Side-chain edits in a minibinder designed against chorismate mutase

The target is chorismate mutase from an Acidobacteriota bacterium.

Target sequence: MMSETTQVSRMEVDRRIAEIRDRMDDLDEALVNLLNERATCARDIGCLKGKVGLAVYQPGREVEVLKNVQSRNKGPLEDGAVVRLFKEIINEAKRLEESHSSG

Starting binder sequence: DAELRIKIENTKEMIEIALEAMEEAAEQAPDRLARVSADGNLSESEKMAKFQMIEEEHGEDYSIIVKILKELKKRLAELEAELAEAENQ

Co-folded model of the target and the binder:
Amino acid sequence: MMSETTQVSRMEVDRRIAEIRDRMDDLDEALVNLLNERATCARDIGCLKGKVGLAVYQPGREVEVLKNVQSRNKGPLEDGAVVRLFKEIINEAKRLEESHSSG
Amino acid sequence: DAELRIKIENTKEMIEIALEAMEEAAEQAPDRLARVSADGNLSESEKMAKFQMIEEEHGEDYSIIVKILKELKKRLAELEAELAEAENQ
Repeated sequence: MMSETTQVSRMEVDRRIAEIRDRMDDLDEALVNLLNERATCARDIGCLKGKVGLAVYQPGREVEVLKNVQSRNKGPLEDGAVVRLFKEIINEAKRLEESHSSG
Repeated sequence: DAELRIKIENTKEMIEIALEAMEEAAEQAPDRLARVSADGNLSESEKMAKFQMIEEEHGEDYSIIVKILKELKKRLAELEAELAEAENQ
């Protein structure tokens, strides 16, 4: 039985997908830049803390950051997804701080 | 209600993260105190000052985690009550 449902051509769909993918490529570049800016801040804070003997890693501050990013989430990502992504971002920043102090 | 169940799951995940942070905080302080205690370049008064700094810092960090845990447990109870109510409709 022939359906009367779709009016959007495959060529139009392909063009729209390409446009969205181009937008995503731009977003990915911006995300990489923001991640490195954040990592630089984290490294600089760690260096300052090391100079005065403060703990570089503060578990309470980490949980506070995760709660804050969750509260700022407007979707469409679920709160849990945002938290898991930021936990990985924090973990990589901690690895950078460890390698920086080693040399 | 699928939306409520997802919110409950996310809240439980945050509680687990906060509980892990509490354990990490508890593990960190003894190592820092031991390093100060063993530092031959510090006078006894310098060691005491650093011990106090570490204890104050640890206490502040711990209080942040406890506050967050209280908020999360309250949120979880609210969500679970909402789910129970929705399932009774």

All structures and outcomes described here are computational predictions for the binding interface, not measurements.

The first variant changes the binder's methionine 14 to phenylalanine. Met14, in the first helix, rests against target Leu66, Lys67 and Val83. According to the structural model, the edit increases binding to the target. Phe14 keeps those neighbors and also reaches target Gln70, so the broad ring probably covers this largely nonpolar patch more fully. The variant becomes the parent sequence, the best design so far, on which further edits are made.

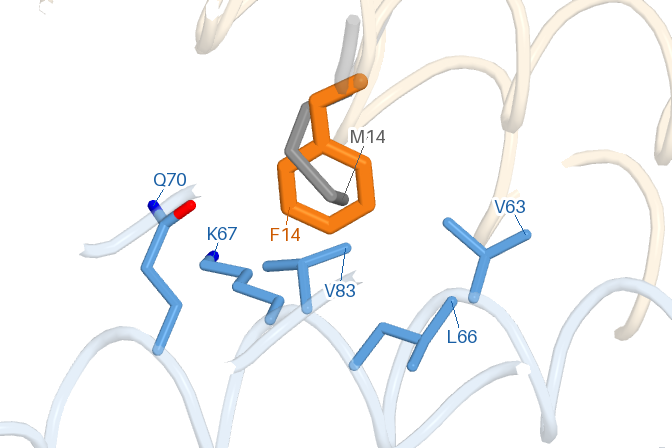
Methionine 14 (gray) to phenylalanine (orange), with target Leu66, Lys67, Gln70 and Val83 in blue. Only one of the repeated predictions is pictured each time, with dashes for its possible hydrogen bonds; some don't hold up in repeat predictions, and the text doesn't count them.

One turn earlier, asparagine 10 to aspartate alters a binder residue lying against target Gly80. This variant is predicted to be a stronger binder than its parent. Asp10 adds a hydrogen bond to the Gly80 backbone and a salt bridge to target Arg84, gains that appear to outweigh its closeness to the like charge of target Glu78. The edit is carried forward.

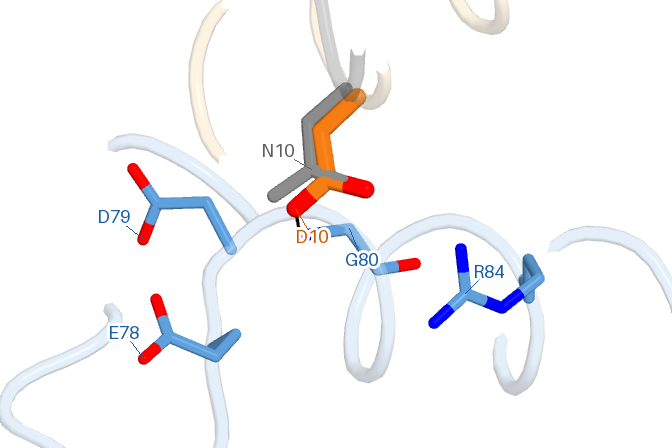
Asparagine 10 to aspartate, with target Glu78, Asp79, Gly80 and Arg84.

The next variant combines aspartate 10 to histidine with two second-helix edits, methionine 53 to lysine and aspartate 61 to glutamate. Asp10 engages target Gly80 and Arg84, Met53 grazes the target loop around Gly53, and Asp61 contacts target Gln58 through Arg61. According to the prediction, these edits make the binder far worse at holding the target. His10 trades the salt bridge and backbone bond for a hydrogen bond to target Gln70, Lys53 bonds to the backbone of target Val52, and Glu61 loses target Pro59. Binder Phe14 also loses target Val83. Disruption around position 10 is a plausible cause, though no edit is isolated.

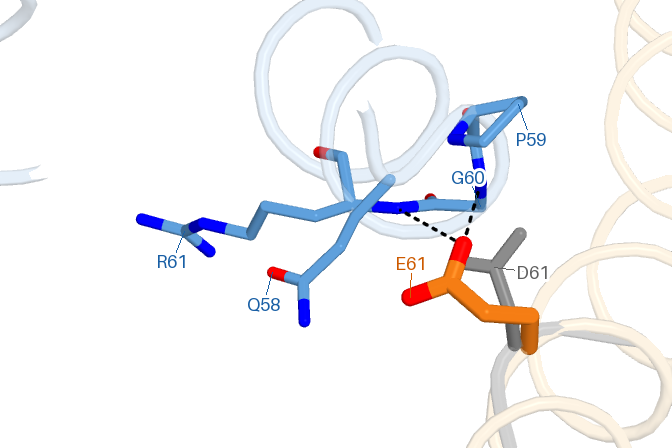
Aspartate 61 to glutamate, with target Gln58, Pro59, Gly60 and Arg61.

Glutamate 24 to aspartate, glutamate 27 to glutamine and isoleucine 64 to lysine are made together. In the first helix, Glu24 hydrogen-bonds to target Tyr57 and touches Pro59, while Glu27 has no lasting partner. In the second, Ile64 meets target Gly60 and Glu64. With these edits, the modelled association with the target seems to improve. Asp24 preserves the old contacts, Gln27 stays unengaged, and Lys64 retains the packing while adding a salt bridge to target Glu64. That charge pair is the likeliest explanation, although it is not tested alone. All three edits enter the parent sequence.

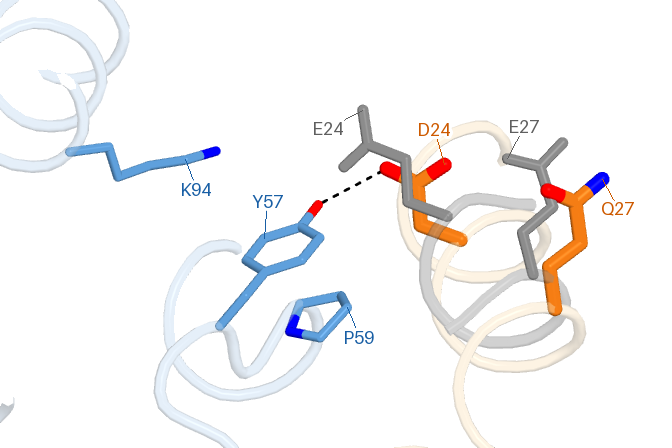
Glutamate 24 to aspartate and glutamate 27 to glutamine, with target Tyr57, Pro59 and Lys94.

Glutamate 9 to serine changes a first-helix residue that makes no persistent contact with the target. The calculations indicate that the edit is about neutral toward complex formation. Ser9 likewise finds no partner, which probably explains the result, and the edit is not kept.

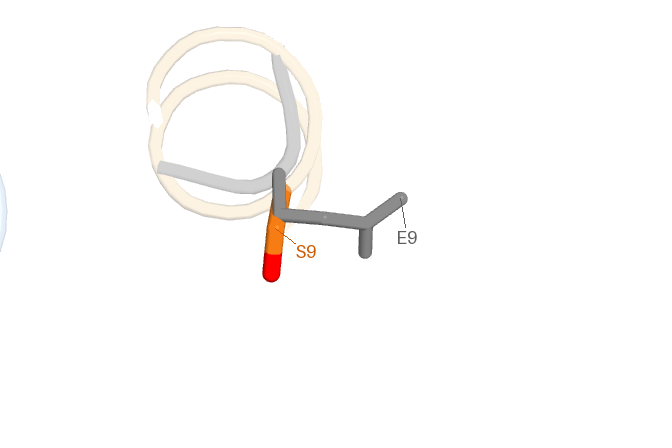
Glutamate 9 to serine, with no target residue close enough to draw.

Another variant joins alanine 18 to leucine, methionine 53 to isoleucine and glutamate 57 to aspartate. Ala18 only brushes target Val63, Met53 touches target Gly53, and Glu57 lies along target Leu54 and Ala55, bonding to the latter's backbone. According to the structural model, binding is essentially unaffected. Leu18 settles against Val63 and Asp57 gains a hydrogen bond to target Gln58, but binder Asp10 loses its salt bridge and binder Ala25 leaves target Pro59. Gains and losses may cancel, and the parent sequence stands.

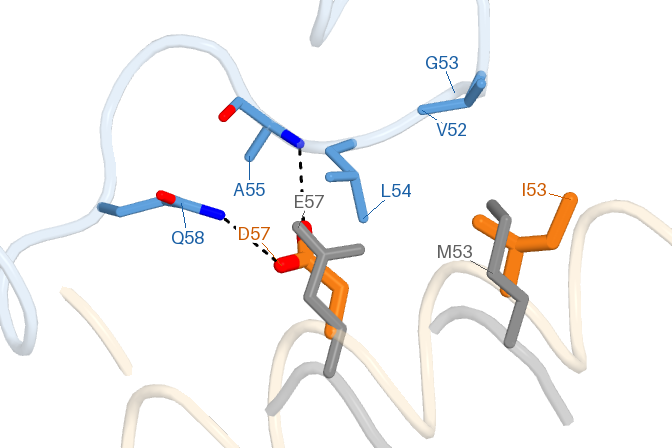
Glutamate 57 to aspartate and methionine 53 to isoleucine, with target Gly53, Leu54, Ala55 and Gln58.

Isoleucine 68 to valine shortens a second-helix side chain that touches target Val63, Glu64 and Lys67. The variant is predicted to bind about as strongly as its parent. Val68 gives up Glu64 but keeps Val63 and Lys67, suggesting that the extra carbon of isoleucine contributes little. The parent sequence is unchanged.

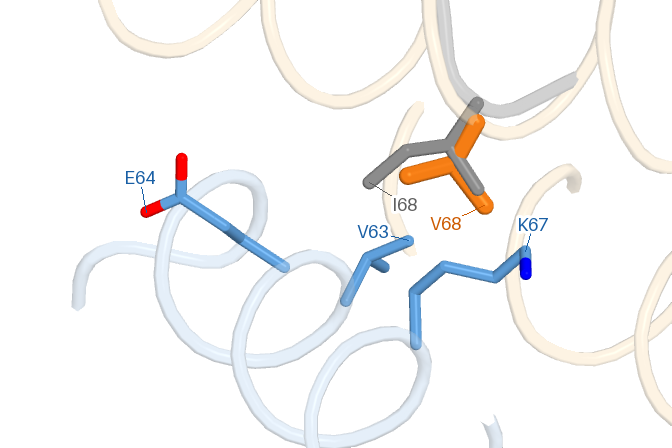
Isoleucine 68 to valine, with target Val63, Glu64 and Lys67.

Phenylalanine 14 to asparagine replaces the ring that contacts target Leu66, Lys67, Gln70 and Val83. According to the prediction, the edit makes the binder worse at holding the target. Asn14 makes only a hydrogen bond to Gln70, and the salt bridge from binder Asp10 disappears. A small polar group apparently cannot make up for the nonpolar surface buried by the ring, so Phe14 stays.

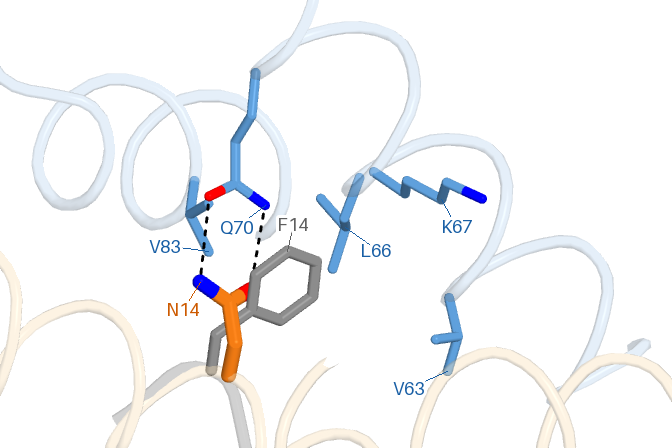
Phenylalanine 14 to asparagine, with target Leu66, Lys67, Gln70 and Val83.

Aspartate 24 to glutamate is next combined with glutamine 28 to histidine and lysine 64 to methionine. Asp24 hydrogen-bonds to target Tyr57, Gln28 bonds to that residue's backbone, and Lys64 pairs with target Glu64. With these edits, the computed association seems to deteriorate. Glu24 loses target Pro59 and approaches the like charge of target Glu62, His28 touches Tyr57 without the backbone bond, and Met64 keeps its packing but cannot form a salt bridge. Each change could contribute, and none is retained.

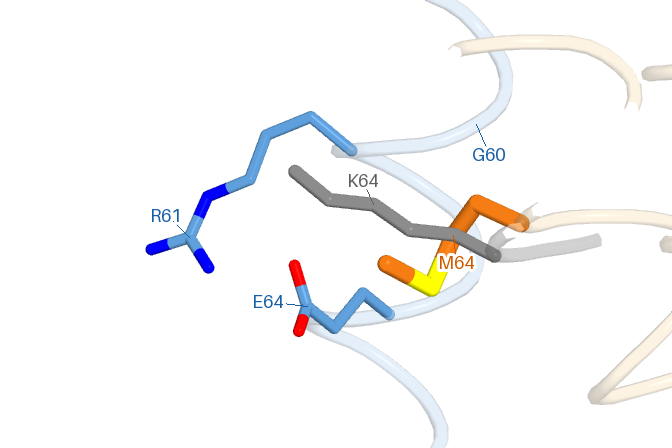
Lysine 64 to methionine, with target Gly60, Arg61 and Glu64.

In the binder's second helix, glutamate 78 to serine alters a residue with no stable target contact. The calculations indicate little or no effect on complex formation. Ser78 also stays out of the interface, the likely reason, and the edit is dropped.

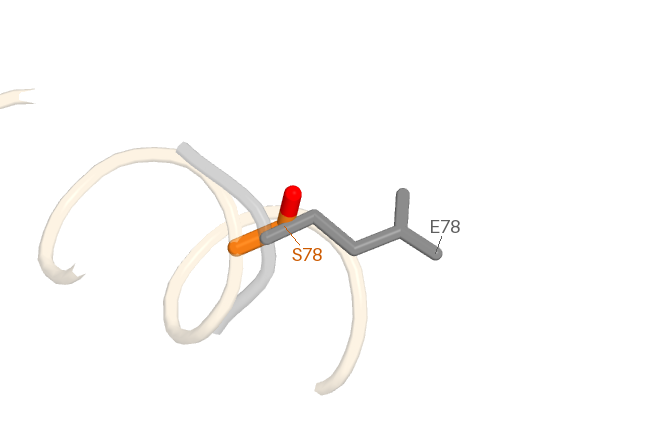
Binder glutamate 78 to serine, with no target residue near enough to show.

Methionine 53 to phenylalanine places a ring where the binder touches target Gly53. According to the structural model, the edit leaves binding about the same. Phe53 leans on target Leu54 instead, apparently exchanging one loop contact for another of similar value. The parent sequence keeps Met53.

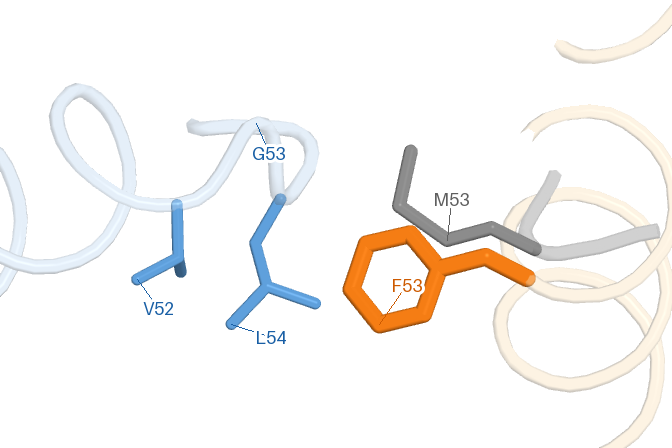
Methionine 53 to phenylalanine, with target Val52, Gly53 and Leu54.

The following variant carries phenylalanine 14 to tryptophan, glutamine 28 to tyrosine and isoleucine 65 to leucine. Phe14 covers the patch around target Leu66, Gln28 bonds to the backbone of target Tyr57, and Ile65 sits against target Pro59 and Gly60. The variant is predicted to be a much weaker binder than its parent. Trp14 adds a hydrogen bond to target Gln70, Tyr28 shifts its backbone bond to target Val56, and Leu65 reaches target Val63, yet binder Asp10 loses its hold on target Gly80. The larger rings may disturb the seating of the first helix, but the contacts do not fully explain so large a decline.

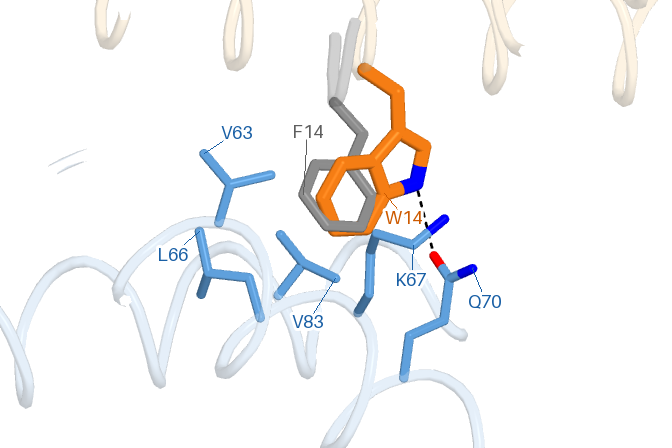
Phenylalanine 14 to tryptophan, with target Leu66, Lys67, Gln70 and Val83.

Leucine 19 to glutamine changes a first-helix residue that does not consistently touch the target. According to the prediction, the binder is no better or worse at holding the target. Gln19 also lacks a partner, so its polarity probably matters little to the interface. Leu19 remains.

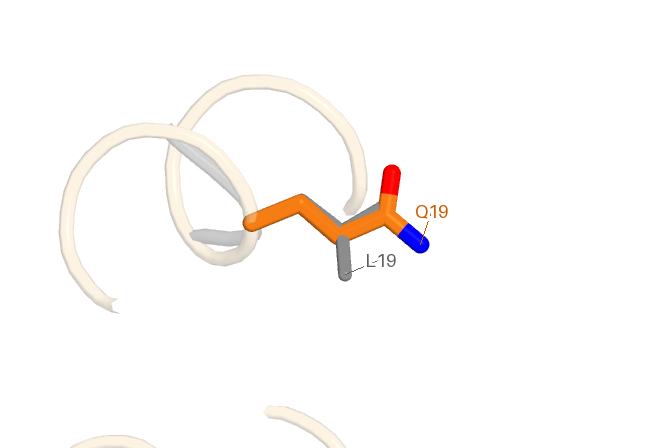
Leucine 19 to glutamine, with no target residue within drawing range.

Glutamate 13 to proline, phenylalanine 14 to tyrosine and glutamate 57 to glutamine are introduced together. Glu13 forms a salt bridge with target Arg84, Phe14 spans the patch from target Leu66 to Val83, and Glu57 contacts target Leu54 and Ala55. With these edits, the predicted association seems to deteriorate sharply. Pro13 loses Arg84, Tyr14 bonds to the backbone of target Lys67 but leaves Val83, and Gln57 preserves its contacts. Binder Asp10, Ile17 and Ala25 also lose interactions. Proline lacks the backbone amide hydrogen that a helix relies on and may distort this one, although the other edits could share the blame.

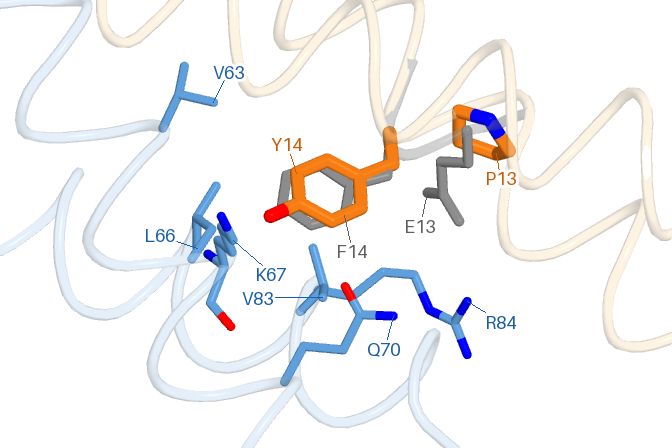
Phenylalanine 14 to tyrosine and glutamate 13 to proline, with target Leu66, Lys67, Val83 and Arg84.

The next variant combines alanine 21 to tyrosine, histidine 58 to glutamate and isoleucine 68 to valine. Ala21, in the first helix, touches target Pro59, His58 has no regular partner, and Ile68 meets target Val63, Glu64 and Lys67. The calculations indicate that these edits favor complex formation. Tyr21 spreads across target Pro59, Glu62, Val63 and Leu66 and hydrogen-bonds to Glu62, while Glu58 merely grazes target Ala55. Some contacts lapse, including the salt bridge from binder Asp10. Since Val68 alone is about neutral, the tyrosine is the most plausible source of the gain, though it is not isolated. All three edits join the parent sequence.

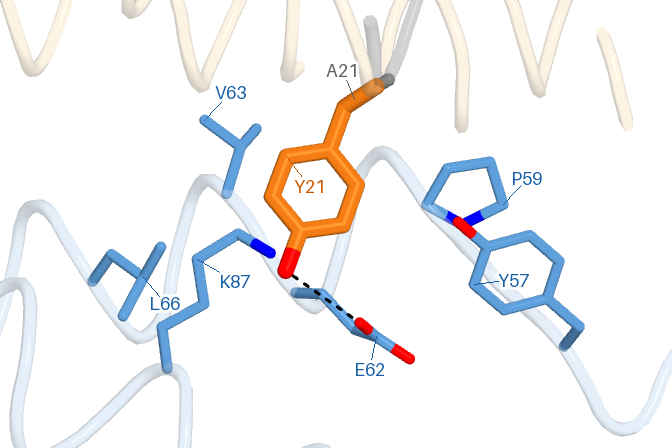
Alanine 21 to tyrosine, with target Pro59, Glu62, Val63 and Leu66.

Aspartate 24 to tyrosine is then made alongside glutamate 58 to serine and valine 68 to leucine. Asp24 hydrogen-bonds to target Tyr57, Glu58 skims target Ala55, and Val68 rests on target Val63 and Lys67. According to the structural model, the edits greatly decrease binding. Tyr24 touches Tyr57 and target Pro59 but lacks the hydrogen bond, Ser58 is unengaged, and Leu68 keeps the same neighbors. Binder Asp61 loses its bond to the backbone of target Arg61, and binder Ile65 leaves target Gly60. Added bulk may shift the binder off this stretch, and the edits are not kept.

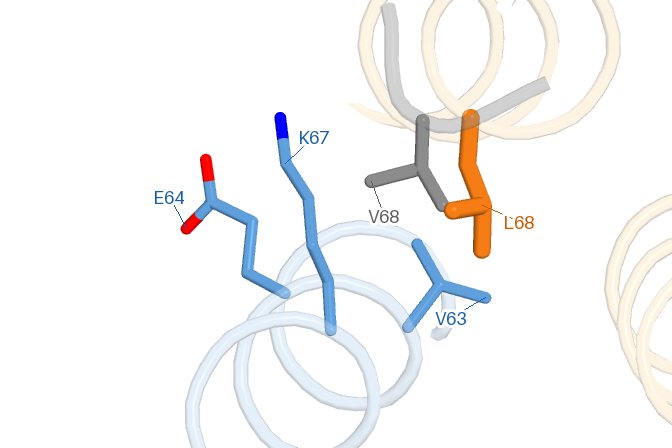
Valine 68 to leucine, with target Val63, Glu64 and Lys67.

Another variant brings together glutamate 13 to lysine, arginine 32 to isoleucine and aspartate 61 to glutamine. Glu13 pairs with target Arg84, Arg32 bonds to the backbone of target Gly53, and Asp61 bonds to that of target Gly60 and Arg61. This variant is predicted to bind far more weakly than its parent. Lys13 loses Arg84, Ile32 retains only a contact with target Ala55, and Gln61 keeps its backbone bonds but leaves target Pro59. Repulsion from Arg84 and a looser hold on the target loop are both plausible causes.

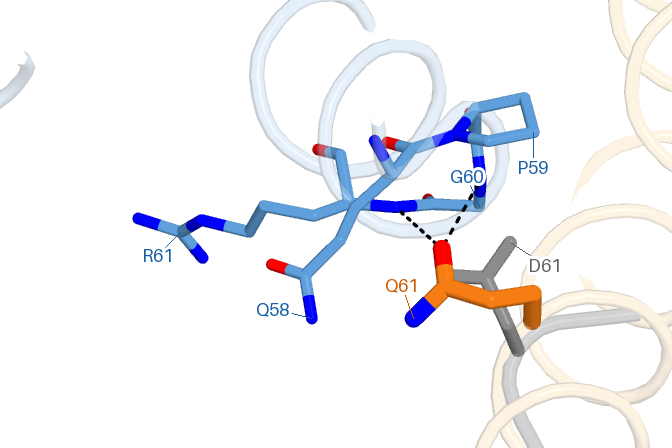
Aspartate 61 to glutamine, with target Gln58, Pro59, Gly60 and Arg61.

The best design overall is the variant that introduces Tyr21. It differs from the start at Asp10, Phe14, Tyr21, Asp24, Gln27, Glu58, Lys64 and Val68, and is predicted to bind far better, with a confidently modelled interface.

Final binder sequence: DAELRIKIEDTKEFIEIALEYMEDAAQQAPDRLARVSADGNLSESEKMAKFQMIEEEEGEDYSKIVKVLKELKKRLAELEAELAEAENQ

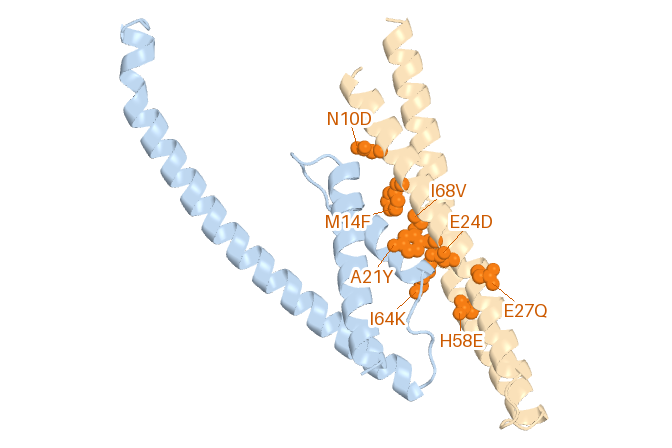
The final complex, with the target pale blue, the binder pale orange and side chains that differ from the start as orange spheres.

Against this target, the predictions favor aromatic side chains on the binder's first helix: phenylalanine at 14, over target Leu66 and Val83, and probably tyrosine at 21, over target Pro59 and Val63. They also favor complementary charges, with acids at 10 and 13 near target Arg84 and lysine at 64 opposite target Glu64. Binder Asp24, Gln28, Arg32 and Glu57 supply hydrogen bonds to the target loop, while Asp61 meets backbone amides at the start of a target helix, a natural site for a short acid. Aliphatic residues at binder positions 17, 65 and 68 complete the packing. Only the gains at 10 and 14 are shown by single edits.

The predictions disfavor a small polar residue at 14. Less certainly, because the edits come in groups, they argue against histidine at 10, proline or lysine at 13, rings larger than phenylalanine at 14, aromatic residues at 24 and 28, and longer side chains at 61. The edits tried away from the interface, at binder positions 9, 19 and 78, offer no predicted benefit.